# Nanobody substitutions against P53 and DNA damage-regulated protein 1

The target is P53 and DNA damage-regulated protein 1 from Plakobranchidae, possibly a single domain of it.

Target sequence: MENHQKISSILYEVKLKESQIRSVKNDISRLKDEVENLKLEEMWCYDPTGKRIVPTAEEQAAEISQNLAEYPHLVEDTVKALLQKKLDLQNDLDELRQKSSEIDPFS

The site is helical, with hydrophobic side chains set among charged and polar ones. The binder is a 114-residue nanobody that meets it through all three CDRs and part of the framework.

Starting design: QVQLQESGGGLVQAGGSLRLSCAASGSSGPIYLMGWYRQAPGKQREFVAISLPSAEAYAGSVKGRFTISRDNAKNTVYLQMNSLEPEDTAVYYCNVLHDGRPYWGQGTQVTVSA

The predicted pose of the binder on its target:
């Protein structure tokens, strides 16, 4: 009974770690999709009344150039950090599974 | 149009602690990604930490010493910096990625004396 409860507690932690890993994978996939689907689109401006207007070609080109130069690099930094987080979570998961395997469920 | 306001920088001795704050305003919805970068004199800006709603992650050089946290009700991100070293001396920048655009704070100076 006591060892059965210990195993159940560890398996609950395993489930939480698996959920965290899925969340990190989803964030990585979302960020990579955003960069892959990044498109050159018109920048929209608003006058003081809130009406949408189209920026000049020079304004649009400057915004597009800044986004292409900066945004993918910022996303890549984030993805690298999330990949390290995923590795750390996997190591935690492996340790939990090892602990569970060392407990005799019939003691 | 997101505006970022940073605070909490300063001078501290090695081994000390500081807490940085960055409040975001003007967003048209929840901010997905908030984080911190830093830039030491003569060096390129480097990643420090990032916060998403369900996860946080760190550069290897600060892991275990720095903690990022977020208050979603205030759209504010914090960086708790413990066990500071002279190598942590830099201007720290708050960063937000929102609606396909990067936003940056003006930076706050952190100086760690030996």
């Amino acid at each position: 009974m006591e060892n059965h409860q210990k195993i159940s507690s560890i398996l609950y932690e395993v489930k939480l770690k698996e959920s965290q890993i899925r969340s990190v994978k989803n964030d990585i996939s979302r960020l990579k999709d955003e960069v892959e689907n990044l498109k050159l689109e018109e920048m929209w401006c608003y006058d003081p009344t809130g009406k949408r207007i189209v920026p000049t070609a020079e304004e649009q080109a400057a915004e597009i150039s800044q986004n292409l130069a900066e945004y993918p690099h910022l996303v890549e930094d984030t993805v690298k950090a999330l990949l390290q987080k995923k590795l750390d979570l996997q190591n935690d998961l492996d340790e939990l599974r090892q602990k569970s395997s060392e407990i005799d469920p019939f003691s | 149009q997101v505006q970022l306001q940073e605070s909490g920088g300063g001078l501290v001795q090695a081994g000390g602690s500081l807490r940085l704050s960055c409040a975001a305003s003007g967003s048209s919805g929840p901010i997905y990604l908030m984080g911190w970068y830093r830039q030491a004199p003569g060096k390129q800006r480097e990643f420090v930490a990032i916060s998403l709603p369900s996860a946080e992650a760190y550069a290897g050089s600060v892991k275990g010493r720095f903690t990022i946290s977020r208050d979603n009700a205030k759209n504010t991100v914090y960086l708790q910096m413990n066990s500071l070293e002279p190598e942590d001396t830099a201007v720290y920048y708050c960063n937000v990625l929102h609606d396909g655009r990067p936003y940056w704070g003006q930076g706050t100076q952190v100086t760690v004396s030996a």

Numbering is sequential along each chain, not by an antibody scheme. All structures and outcomes here come from computation, not from laboratory measurement. Each trial modifies the reference, the best design so far, and is compared with it.

## Trial 1: L52R

L52R in CDR2 is predicted to destabilize the complex strongly. The leucine rests against target D27 and L82, whereas the variant cannot be placed reliably. Although arginine could pair with D27, its long, charged side chain probably suits L82 poorly.

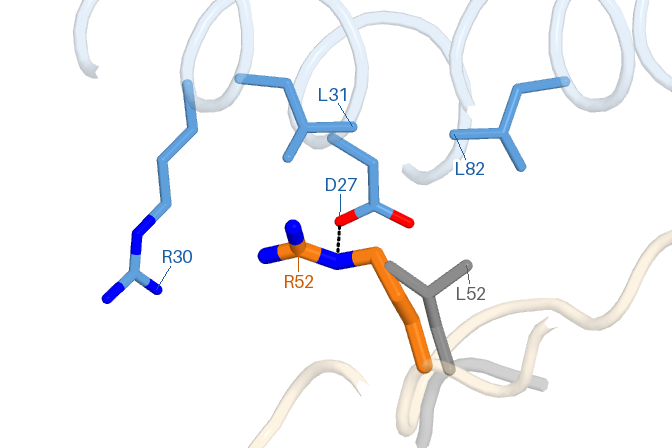
L52R near target D27, R30, L31 and L82, with the old side chain gray, the new one orange and target residues blue. In every panel, a dashed line is a polar contact in that particular model; the description keeps to bonds found in a majority of the models.

## Trial 2: P102R

With P102R in CDR3, predicted affinity is lower. The proline lies against target Y71, and the arginine variant has no dependable binding geometry. Losing a compact ring that also restrains the loop may be the cost.

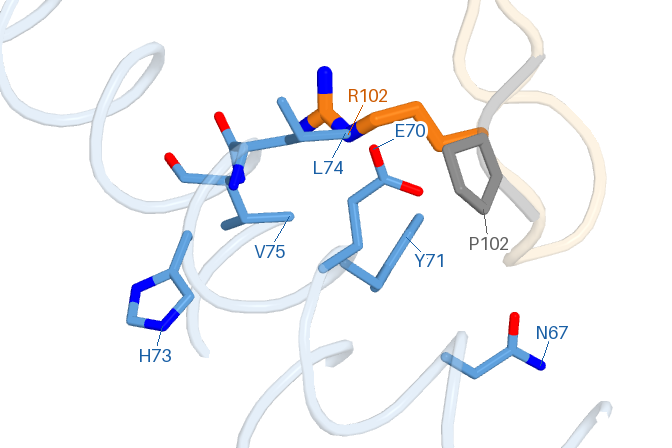
P102R overlaid on the reference pose, near target E70, Y71 and L74.

## Trial 3: L97Y

L97Y in CDR3 is predicted to diminish binding sharply. The leucine makes hydrophobic contact with target Y71, while the variant's position is uncertain. A larger, rigid ring with a hydroxyl may not fit that space.

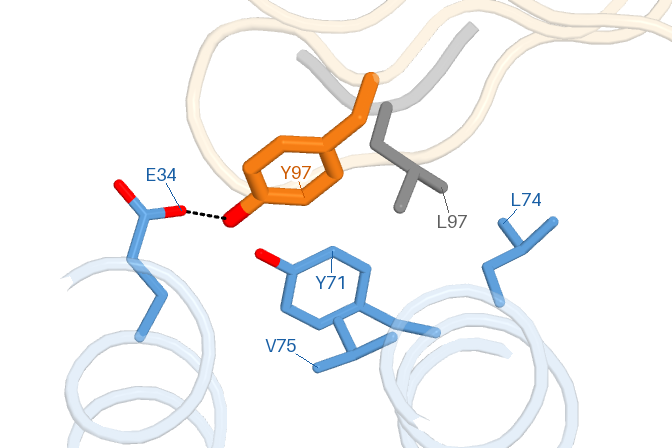
L97Y beside target Y71, L74 and V75.

## Trial 4: A55P, Y58I and L97Y

Combining A55P and Y58I in CDR2 with L97Y is predicted to be highly deleterious, and no reliable arrangement emerges. In the reference, binder A55 has no consistent target contact and Y58 only grazes target A81. L97Y alone could account for the loss, so the other two cannot be judged.

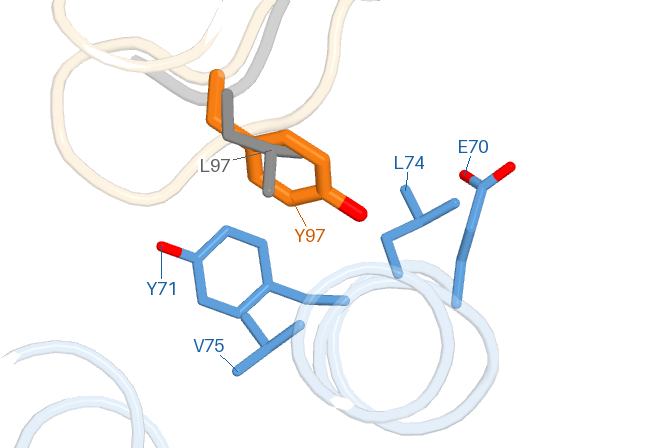
L97Y overlaid on the reference pose, near target E70, Y71, L74 and V75.

## Trial 5: Y32F

Y32F in CDR1 is predicted to be neutral. The tyrosine hydrogen-bonds to target D27 and leans on D27 and R30. Phenylalanine loses the hydrogen bond, but the pose shifts and the ring also reaches target L31 and E34, which may compensate. The reference keeps Y32.

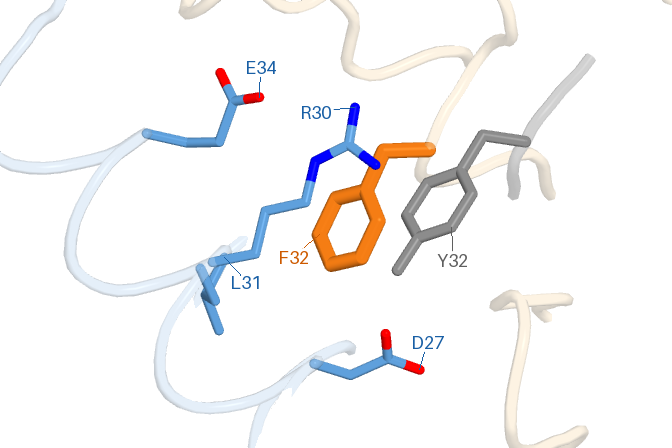
Y32F among target D27, R30, L31 and E34.

## Trial 6: R101K

Predicted affinity is lower with R101K in CDR3. The arginine forms a salt bridge with target E63, whereas the lysine variant lacks a well-defined pose. Since the charge is preserved, arginine's reach or its broad hydrogen-bonding group may matter.

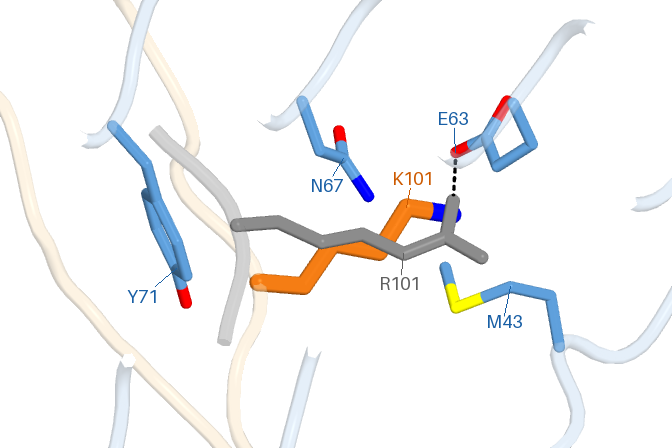
R101K near target E63, N67 and Y71.

## Trial 7: I50L

I50L in CDR2 is predicted to destabilize the complex. The isoleucine sits against target T78, and the variant's placement is doubtful. The two residues are isomers, so shape, perhaps branching at the β-carbon, is the likely issue.

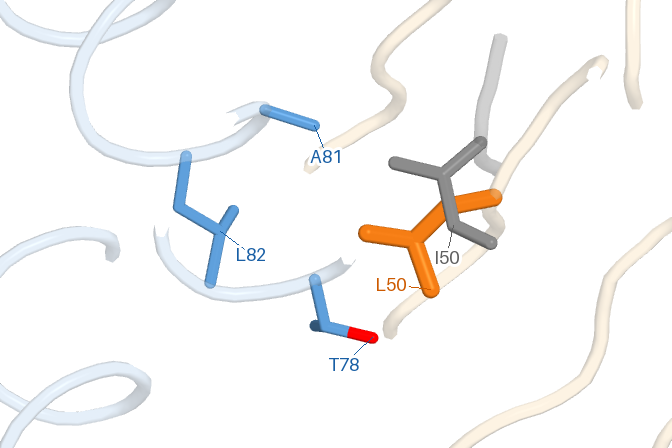
I50L beside target T78, A81 and L82.

## Trial 8: R101N

R101N is predicted to diminish binding. Short, uncharged asparagine cannot reproduce the salt bridge to target E63, and the variant settles into no trustworthy pose. Together with the lysine result, this suggests a specific preference for arginine.

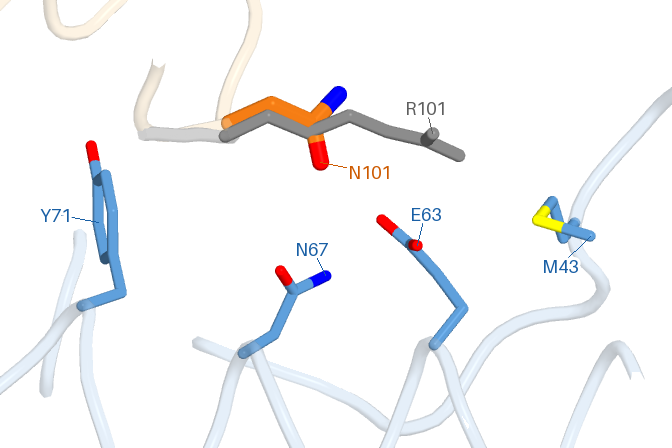
R101N overlaid on the reference pose, near target E63, N67 and Y71.

## Trial 9: L52H

L52H is predicted to be deleterious, though less so than L52R. Leucine's contacts with target D27 and L82 give way to an unresolved interface. Both replacements are polar, consistent with a need for a nonpolar side chain beside L82.

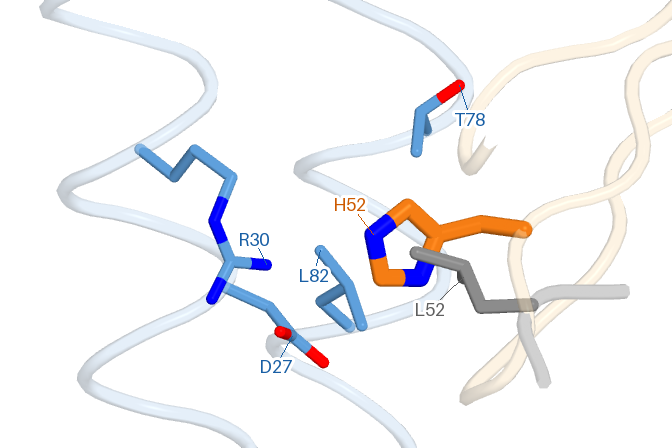
L52H near target D27, R30, T78 and L82.

## Trial 10: Y32R

Y32R is predicted to boost binding greatly. A salt bridge to target D27 replaces tyrosine's hydrogen bond. The arginine also lies near the like charge of target R30, but the pairing with D27 apparently outweighs any repulsion. This variant becomes the reference.

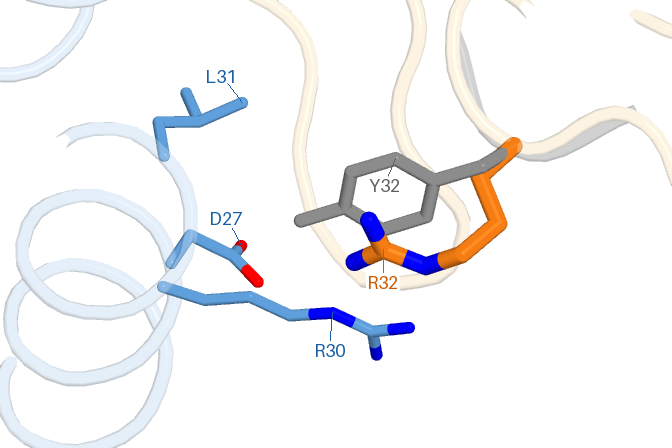
Y32R near target D27, R30 and L31.

## Trial 11: L97Y

On the R32 background, L97Y gives much lower predicted affinity. The leucine here touches both target Y71 and L74, and tyrosine again leaves the pose undetermined. The CDR1 salt bridge seems unable to offset a poor fit at this patch.

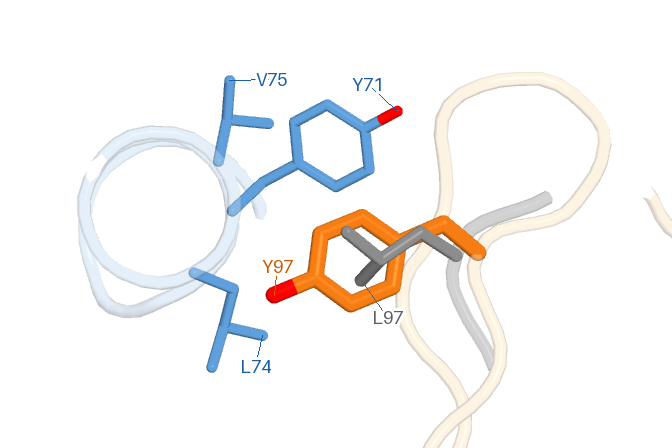
L97Y overlaid on the reference pose, beside target Y71, L74 and V75.

## Trial 12: A55W, L97Y and R101T

Together, A55W, L97Y and R101T are predicted to destabilize the complex severely, with no credible pose. They replace an alanine that skims target V24, D27, L82 and K85, the leucine against target Y71 and L74, and the arginine paired with target E63. L97Y is again a sufficient explanation, leaving the other contributions unknown.

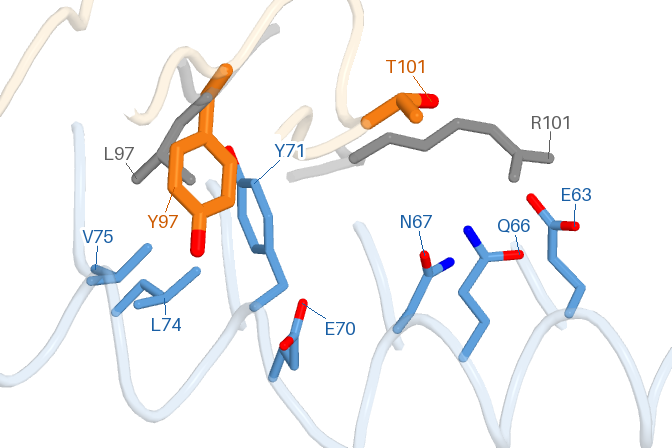
L97Y and R101T overlaid on the reference pose, near target E63, N67, Y71 and L74.

## Trial 13: Y58P

Y58P is predicted to be beneficial. The tyrosine only brushes target A81, and proline makes no persistent contact. Nearby, binder S54 gains a backbone hydrogen bond to target Q20 and contacts with S23 and V24, while binder E56 loses its backbone hydrogen bond and salt bridge to target K85. The effect is probably indirect, through the conformation of CDR2. P58 joins R32 in the reference.

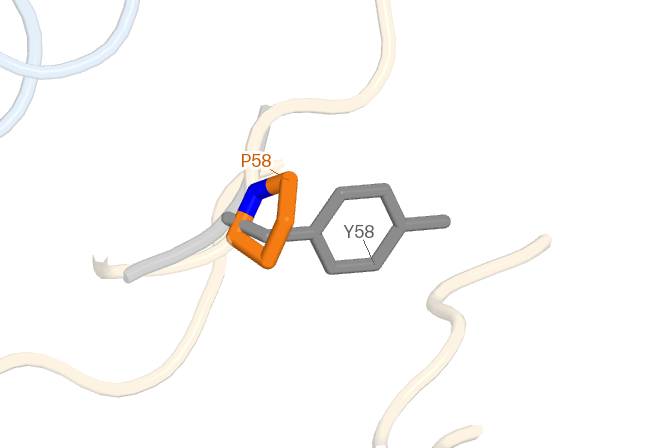
Y58P, with no target residue close enough to be drawn.

## Trial 14: A55G

A55G leaves predicted affinity essentially unchanged. Removing the methyl group loosens contact with target K85, but binder S54 and E56 gain backbone hydrogen bonds to that residue, and binder P53 meets target D27. Lost are the binder's R32 salt bridge to target D27, its L33 contact with target L31 and its S54 bond to target Q20. These changes appear to cancel, and A55 stays.

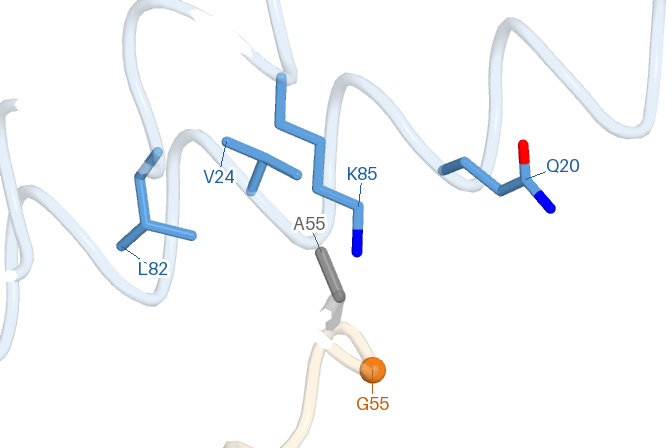
A55G near target Q20, V24, L82 and K85.

## Trial 15: A57F

A57F in CDR2 is predicted to diminish binding greatly. The alanine sits against target A81, and the variant cannot be positioned with confidence. Two facing alanines imply a close approach that likely leaves no room for a phenyl ring.

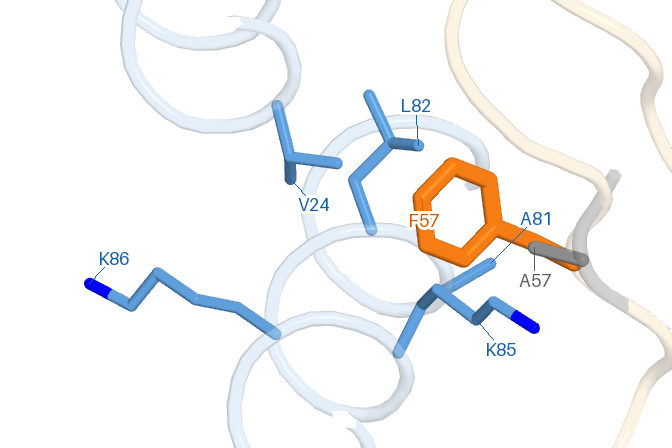
A57F overlaid on the reference pose, near target A81, L82 and K85.

## Trial 16: I50V, A55G and G100L

Predicted affinity is higher with I50V, A55G and G100L combined. Valine keeps the β-branch and the contact with target T78. G55 again eases away from target K85, which gains backbone hydrogen bonds from binder S54 and E56. In CDR3, G100 only skirts target L38, N67 and Y71, whereas leucine lies against E34 and L38 and forms a backbone hydrogen bond to N67. Binder L33, S54 and P102 lose their contacts with target L31, Q20 and Y71, respectively.

A55G alone is predicted to be neutral, and the added hydrophobic contact at position 100 is a plausible source of the gain, but neither I50V nor G100L is tested separately. All three enter the reference.

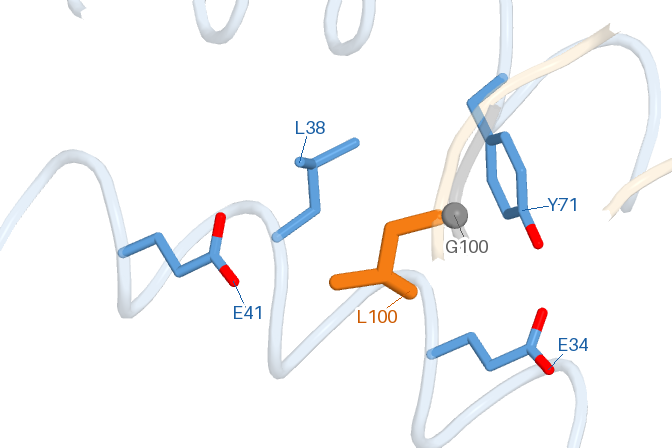
G100L beside target E34, L38, E41 and Y71.

## Trial 17: L100M

L100M is predicted to have little effect on binding. Methionine keeps contact with target E34, exchanges L38 for N37 and loses the backbone hydrogen bond to N67. Binder L33 and P102 regain target L31 and Y71, perhaps balancing the loss. L100 is retained.

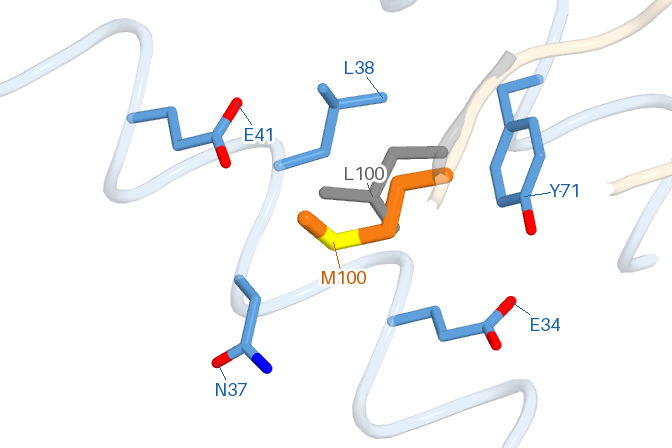
L100M near target E34, N37 and L38.

## The resulting design

The best design is that of trial 16, carrying Y32R, I50V, A55G, Y58P and G100L. Its predicted affinity is much higher than that of the starting design, and its interface is modelled with confidence.

Final sequence: QVQLQESGGGLVQAGGSLRLSCAASGSSGPIRLMGWYRQAPGKQREFVAVSLPSGEAPAGSVKGRFTISRDNAKNTVYLQMNSLEPEDTAVYYCNVLHDLRPYWGQGTQVTVSA

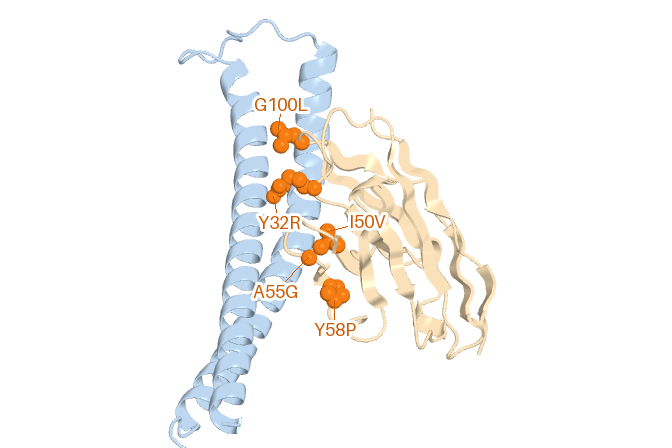
The final complex, with the target pale blue, the binder pale orange and side chains that differ from the start as orange spheres.

## What the predictions favor

The predictions favor a hydrophobic center flanked by charge pairs. Binder R32 pairs with target D27 and gives the largest gain, while binder R101 pairs with target E63 and is preferred to lysine or asparagine. Framework R45 and K63, never varied, form salt bridges with target E70 and D88. Framework Y37, F47 and W104, also untested, lie along target E70, L74, D77 and A81.

In the center, fit appears to count for more than bulk. The favored binder residues are leucine at 97 against target Y71 and L74, proline at 102 beside it, leucine at 52 against target L82, alanine at 57 against target A81, and a β-branched residue at 50 against target T78. Proline is favored at binder position 58, probably for loop shape, and leucine and methionine serve comparably at 100 near target E34.

The binder substitutions to avoid, on these predictions, are tyrosine at 97, phenylalanine at 57, arginine or histidine at 52, leucine at 50 and arginine at 102.